# Side-chain swaps in a nanobody against a DNA repair methyltransferase

The surface covered by this nanobody lay on the methylated-DNA--[protein]-cysteine S-methyltransferase of Prevotellaceae. It was formed mainly by the alanine-rich end of one helix and the loop after it, a second loop bearing a tyrosine, and the helix and tail at the C terminus.

Target sequence: MKSAAQIFTQPYHSPCGEMVLGDYAGKLCLCDWANGKHRRRNDQRIQHFFNARYVCGSTPLLQATAKELDAWFAGALVQFNLPLAMAGTPFQQRVWNALLATPYGQTTSYTDVARAAGCSNGVRAVAQAIGANSICIIVPCHRVIGLDGTLTGFAAGVSTKRFLLRIEGVDV

Starting nanobody (VHH): QLQLVESGGGLVQAGGSMRLSCAASGTISNYSMGWHRQAPGKQRELVAKIGSLGIIYDDSVKGRFTISRDNTKNTVYLQMNSLKVEDTAVYYCAALDFGQDYRLYWGQGTQVTVSS

The two are predicted to dock like this:
Amino acid sequence: MKSAAQIFTQPYHSPCGEMVLGDYAGKLCLCDWANGKHRRRNDQRIQHFFNARYVCGSTPLLQATAKELDAWFAGALVQFNLPLAMAGTPFQQRVWNALLATPYGQTTSYTDVARAAGCSNGVRAVAQAIGANSICIIVPCHRVIGLDGTLTGFAAGVSTKRFLLRIEGVDV
Amino acid sequence: QLQLVESGGGLVQAGGSMRLSCAASGTISNYSMGWHRQAPGKQRELVAKIGSLGIIYDDSVKGRFTISRDNTKNTVYLQMNSLKVEDTAVYYCAALDFGQDYRLYWGQGTQVTVSS
Repeated sequence: MKSAAQIFTQPYHSPCGEMVLGDYAGKLCLCDWANGKHRRRNDQRIQHFFNARYVCGSTPLLQATAKELDAWFAGALVQFNLPLAMAGTPFQQRVWNALLATPYGQTTSYTDVARAAGCSNGVRAVAQAIGANSICIIVPCHRVIGLDGTLTGFAAGVSTKRFLLRIEGVDV
Repeated sequence: QLQLVESGGGLVQAGGSMRLSCAASGTISNYSMGWHRQAPGKQRELVAKIGSLGIIYDDSVKGRFTISRDNTKNTVYLQMNSLKVEDTAVYYCAALDFGQDYRLYWGQGTQVTVSS
């Protein structure tokens, strides 16, 4: 019987909150708020999806991720270049890929993400999938706002969402 | 409260050059400074940023535009060369305060119109 696969985890101390980074097989699978509303559910989903357990440790990928996040928070990076491993259903992955298409410093709506994910009539399910994103910032769920400009919600709180948007030059 | 005032915009023929200036009301050495632009019917987009980790340009302006700053004069510049009609927009100076609030400050904008 072989041991379960490993997801190496390491903390990241962001200017707007503590985060945890996770490396599965050389790909980033976790960049989540340490005390976020859905942290435990996300951890259970990720470990189940990869049939793997979290193990504390740094890797070259996690070091590169932290460096790119530092640059992003400093306003010195507009595009992440990191390999991702998305732990989710095919529907969730379509939604998260649609988020990746939203450009730096621009916003989109839940309706537009639903259309891009091929689910124009499923805006509520799309919103749930957006909220389930556990590769925050890099998969840019913070860029989805209400049509009237309201920040509608965020796993780490609306003030964190506003902070992330301000980094990108979005006036909220 | 930091105030930003842009100047230098106007009408220019395609292929021409123009220099924008952004005067700040206070010390900018601790800020990430940038230029953004907004064309009619589009969202505001990044043109260039200058901060402690270096300079970033949008791909559409690389090689044609140069951002610079003079911290002693609290001024940021955007030198725009080889202008294209597509560069027509209102150009905004932006300052991101890396202090306690990460507050974002904007100027009023200056119109740049590139005619063919």

Residues are numbered sequentially along each chain, without an antibody numbering scheme. The binder's CDR2 lay mostly along target A71 to V78, its CDR3 reached P15, A74 and the stretch from F163 to G169, and its framework met V78, the Y104 loop and the tail. All structures and binding outcomes here were computer predictions based on the modelled interface, and none was measured. Each variant carried one swap in the binder and was compared with the working design, the highest-ranked sequence up to that point.

## 1. G51S

G51, in CDR2, had no consistent contact with the target. With serine in its place, predicted affinity rose, and the swap entered the working design. S51 just grazed target A74 and A76. A small polar side chain may have suited the exposed backbone there, or serine may have steadied a loop that glycine left flexible.

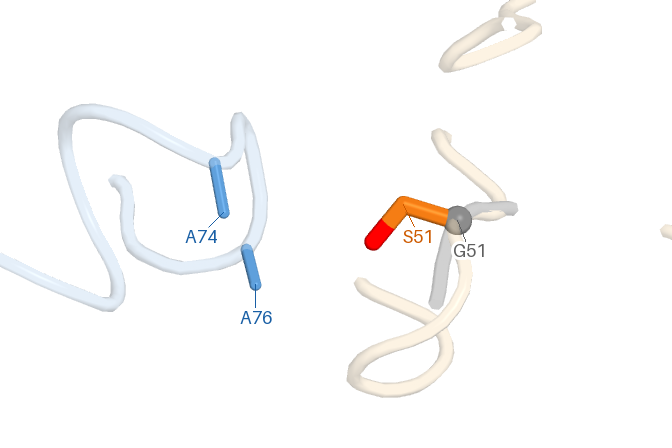
G51S beside target A74 and A76, with the old side chain in gray, the new one in orange and target residues in blue. Only one of the repeated predictions is pictured each time, with dashes for its possible hydrogen bonds; the text goes by what most predictions agree on, which may be fewer bonds.

## 2. F98W

In CDR3, F98 rested against target A74 and was swapped for tryptophan. The variant ranked far lower and was dropped. It could not be placed reliably on the target, so its contacts were unknown, but the double ring was probably too bulky for this spot at the helix end.

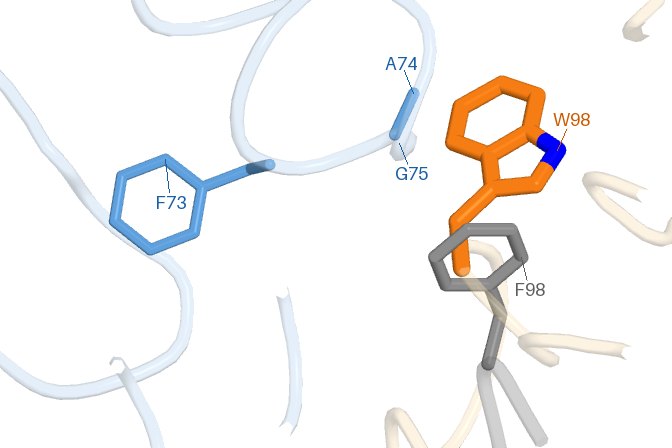
F98W with target F73, A74 and G75.

## 3. I56V

The CDR2 residue I56 lay across target A76, L77 and V78. Valine, which keeps the branched shape with one carbon fewer, was predicted to bind better and was carried forward. V56 touched A76 and V78 but not L77, and binder L53 lost its contact with A76. These losses did not by themselves explain the gain, though the shorter side chain may have sat more easily against the loop.

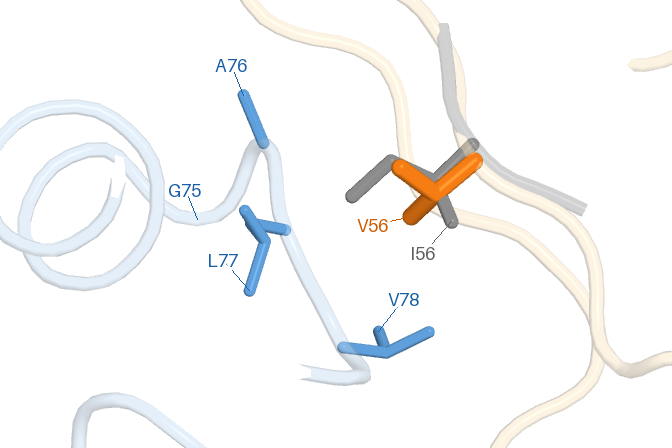
I56V with target G75, A76, L77 and V78.

## 4. Y102G

The ring of Y102, in CDR3, spanned target P15, F163 and I167, and glycine removed that side chain entirely. Predicted affinity fell sharply, so tyrosine stayed. G102 only brushed F163 and R166, and a new contact between binder F98 and target F73 did not compensate. The likely cost was a hydrophobic patch left uncovered, perhaps along with a looser loop.

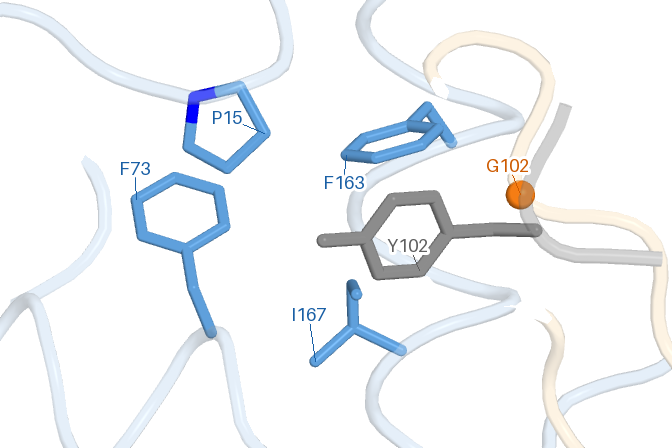
Y102G with target P15, F73, F163 and I167.

## 5. Y102I

Isoleucine offered a branched aliphatic group in place of the tyrosine that covered target P15, F163 and I167. This variant was predicted to bind much worse, and no dependable model of its complex emerged. Hydrophobicity alone was apparently insufficient, since isoleucine lacks the reach and flat face of a ring.

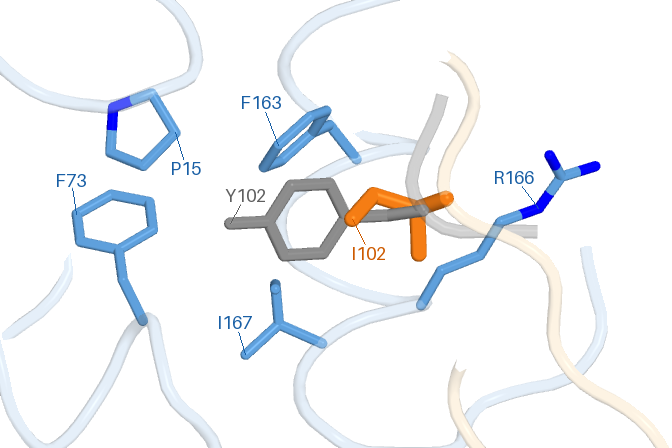
Y102I with target P15, F73, F163, R166 and I167.

## 6. L96V

L96 of CDR3 leaned on target R166 and I167 in the working design. Shortening it to valine gave a far lower rank, and leucine was retained. The variant's position on the target was uncertain. Valine branches closer to the backbone than leucine does and may have fallen short of the helix.

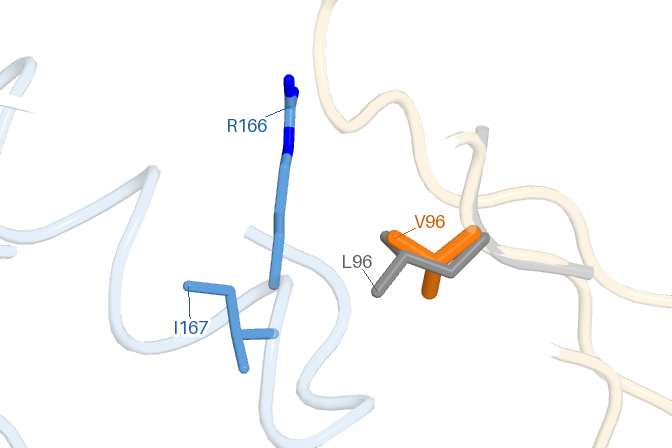
L96V with target R166 and I167.

## 7. Y102Q

Glutamine, fairly long, flexible and polar, replaced the tyrosine lying against target P15, F163 and I167. The variant ranked lower and was set aside, although the drop was milder than with glycine or isoleucine. Q102 kept only the contact with F163. Its length and flat amide may have imitated part of the ring without covering the whole patch.

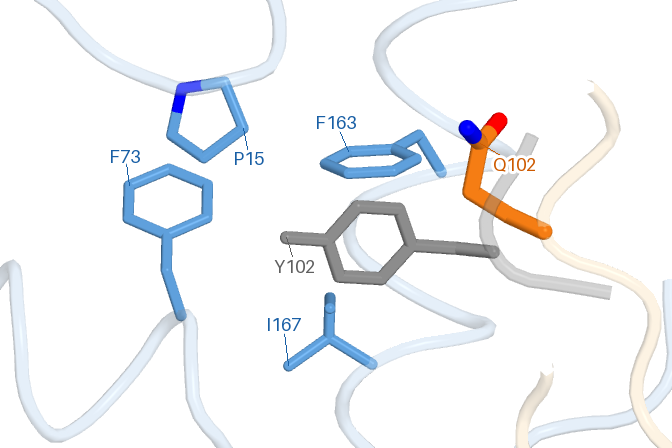
Y102Q with target P15, F73, F163 and I167.

## 8. L53W

At this stage L53, in CDR2, touched only target A74. When it became tryptophan, predicted affinity fell, and the working design kept leucine. W53 spread over D70, A71, A74 and A76, so wider contact did not mean a better fit. The contacts left the cause open, although crowding or partial burial of the charged D70 could have offset the extra surface.

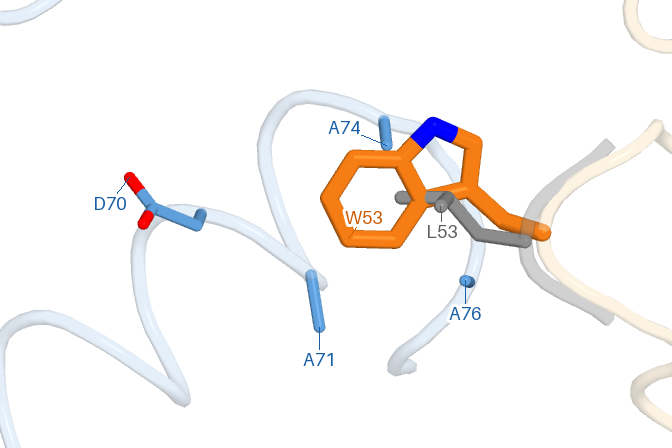
L53W with target D70, A71, A74 and A76.

## 9. K49Y

K49, in CDR2, lay against target G75 and hydrogen-bonded to Y104 and the backbone of I167, linking separate segments of the site. Tyrosine in this position was predicted to bind far worse and was rejected. No trustworthy binding arrangement was found. A rigid ring with a hydroxyl probably could not mimic a flexible chain whose charged tip donates hydrogen bonds in several directions.

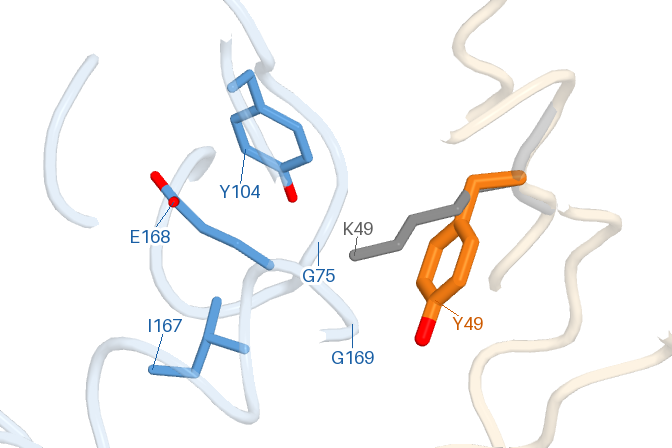
K49Y laid onto the earlier design's pose, with target G75, Y104, I167, E168 and G169.

## 10. K49S

The same lysine, with its links to target G75, Y104 and I167, was swapped for the small, polar serine. Predicted affinity fell steeply, and the variant had no well-defined placement. Serine can form hydrogen bonds but was presumably too short to reach these partners. Together with the tyrosine result, this suggested that both length and end group mattered.

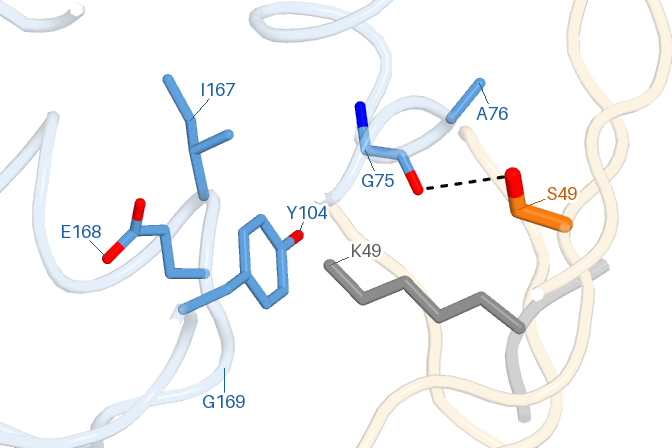
K49S with target G75, A76, Y104, I167, E168 and G169.

## 11. L104F

L104, in CDR3, met the target's tail at G169 and D171. Phenylalanine kept the position hydrophobic while making it larger and flatter. The variant ranked much lower, leaving the working design unchanged. Its complex was too uncertain for contacts to be read, but a close approach to the backbone at G169 may have left little room for a ring.

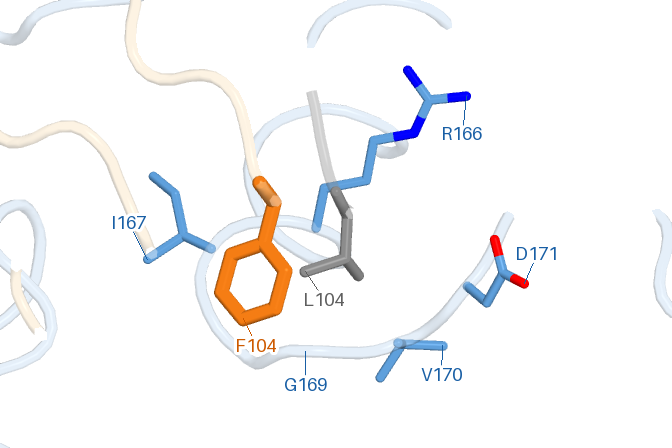
L104F with target R166, I167, G169, V170 and D171.

## 12. F98L

F98 still rested on target A74 when it was swapped for leucine. Predicted affinity rose greatly, and L98 joined the working design. Leucine touched the same alanine, so the gain could not be traced to a new partner. Tryptophan had ranked far below phenylalanine, and leucine now ranked far above it, which suggested that a compact aliphatic group fitted this helix end better than an aromatic one.

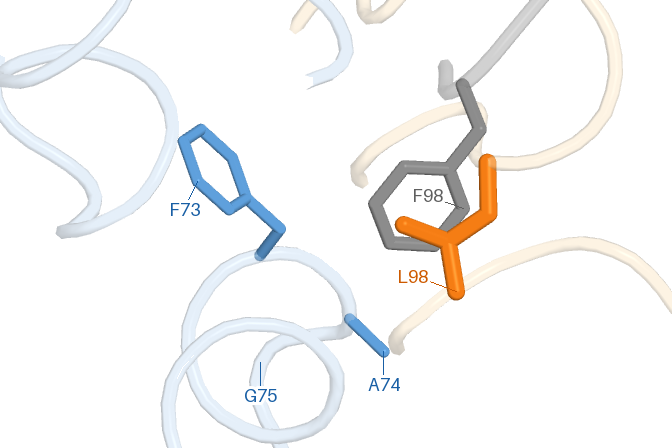
F98L with target F73, A74 and G75.

## 13. K49S with L98 present

In the updated working design, K49 still touched target G75 and bonded to Y104 and the I167 backbone. Swapping it for serine again gave a variant predicted to bind much worse, with no reliable orientation on the target. The change in CDR3 had apparently not relieved the need for lysine's long polar reach.

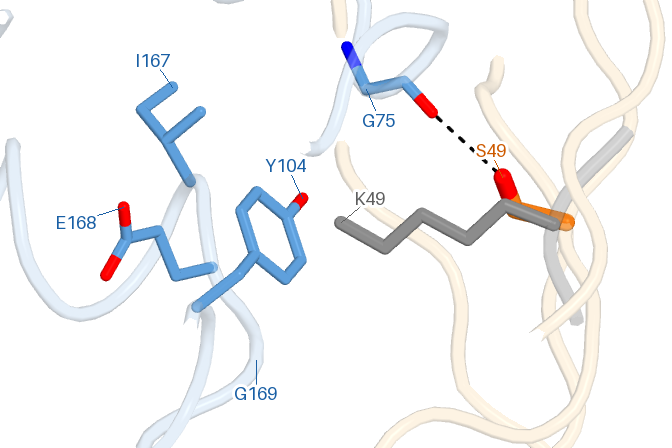
K49S with target G75, Y104, I167, E168 and G169.

## 14. Y57V

Y57 followed V56 in CDR2 and made no lasting contact with the target. With valine there, the rank was about the same, and the swap was not adopted. V57 also stayed clear of the target, which probably explained why so large a change in shape mattered so little.

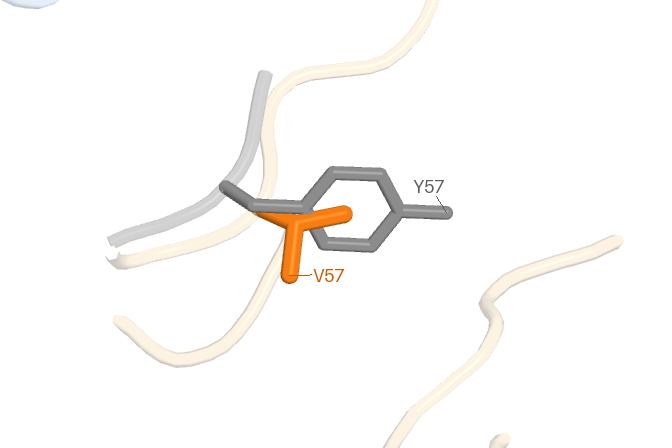
Y57V, with no target residue close enough to be drawn.

## 15. Y102T

Threonine preserved a hydroxyl at binder position 102 but removed the ring that met target P15, F163 and I167. Predicted affinity fell a long way, and tyrosine remained. T102 touched F163 and R166 and hydrogen-bonded to R166 through its backbone, but it missed P15 and I167. Binder L104 also lost target R166, and binder W106 lost G169. The new bond evidently could not repay these losses, and every replacement tried here pointed to the value of a broad aromatic side chain.

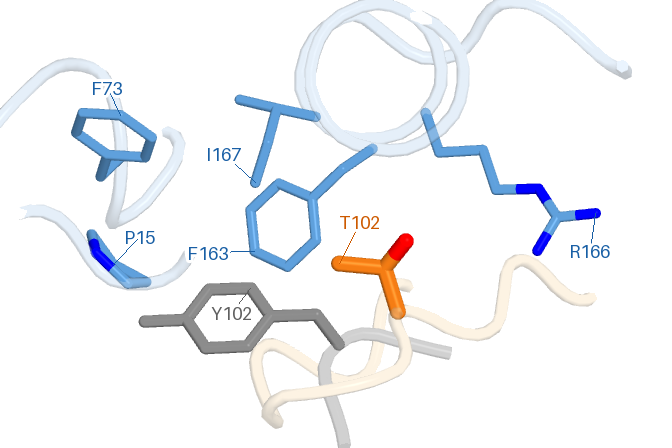
Y102T with target P15, F73, F163, R166 and I167.

## 16. S51G

By now S51 formed a hydrogen bond to the backbone of target A74. Returning it to glycine ranked far lower, so serine was kept. G51 made no persistent contact, supporting the idea that the hydroxyl helped to hold CDR2 in place. Backbone carbonyls at a helix's C-terminal end often lack partners and can accept such a bond.

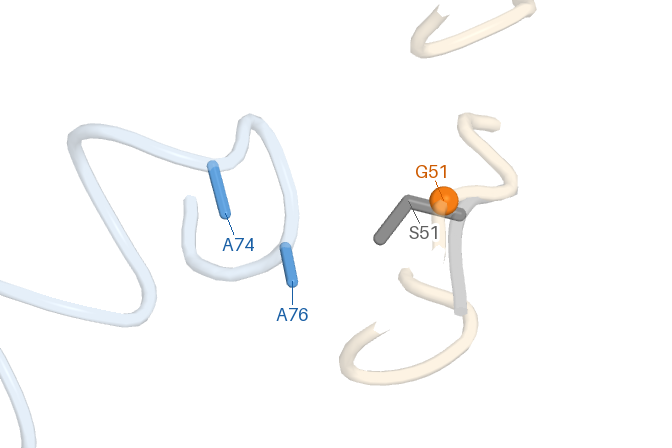
S51G with target A74 and A76.

## 17. S51V

Valine put a branched, nonpolar group where S51 had bonded to the backbone of target A74. The variant was predicted to bind far worse and was discarded. V51 pressed against G75 and A76 without that bond, and its neighbours rearranged. Binder K49 traded its bond to the I167 backbone for one to the G75 backbone, and L53 gained target A76, while V56 lost V78 and L98 lost A74. The added bulk seemed to have nudged the binder out of register.

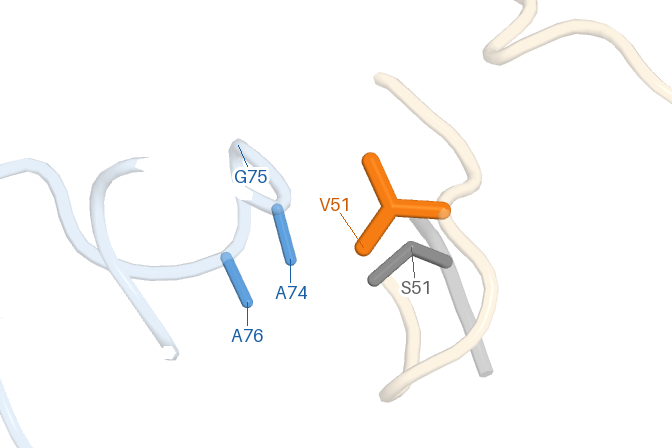
S51V with target A74, G75 and A76.

## 18. L104F with L98 present

L104 now lay against target R166 and G169, and phenylalanine was tried in this setting. Predicted affinity fell heavily, so leucine stayed. As before, the complex could not be modelled with confidence. The repeated result suggested that the ring was a poor local fit, whether position 98 held phenylalanine or leucine.

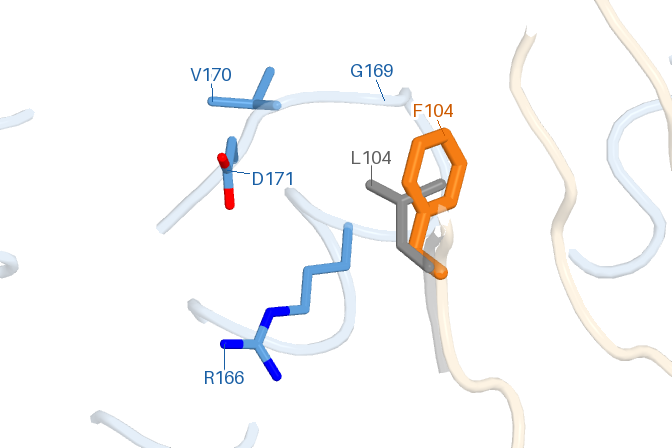
L104F with target R166, G169, V170 and D171.

## The resulting design and the target's preferences

The best design overall carried G51S, I56V and F98L. It ranked far higher than the starting nanobody, and its interface was predicted with confidence.

Final sequence: QLQLVESGGGLVQAGGSMRLSCAASGTISNYSMGWHRQAPGKQRELVAKISSLGIVYDDSVKGRFTISRDNTKNTVYLQMNSLKVEDTAVYYCAALDLGQDYRLYWGQGTQVTVSS

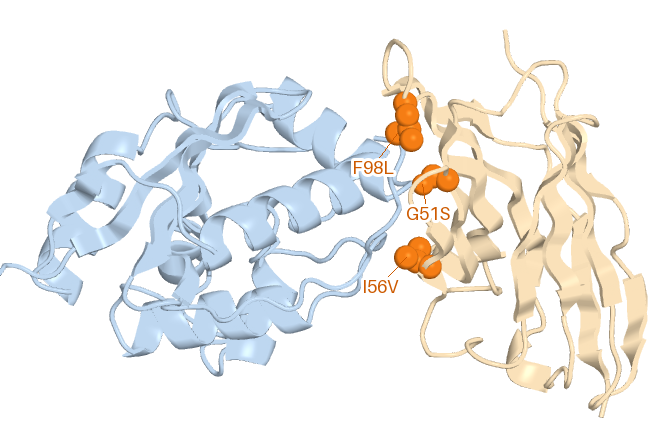
The whole final complex, with the target in pale blue, the binder in pale orange and the side chains that differ from the start as orange spheres.

The predictions favored an interface built around a long polar side chain and a broad aromatic one. Binder K49 reached target Y104 and the I167 backbone, while binder Y102 covered P15, F163 and I167, and neither tolerated any replacement tried. Leucines suited positions 96 and 104, along the target's last helix and tail. Framework residues Q43, L46 and W106 met target T107, Y104 and G169 respectively, but their importance was not tested.

Against target A74 to V78, the predictions favored modest side chains: serine at 51 to bond with the backbone, valine at 56, and leucine at 53 and 98. They argued against tryptophan at 53, aromatic rings at 49, 98 or 104, shorter side chains at 49, 96 or 102, and loss of the hydroxyl at 51. On this surface, a side chain of the right size and chemistry counted for more in predicted binding than one that simply touched more of the target.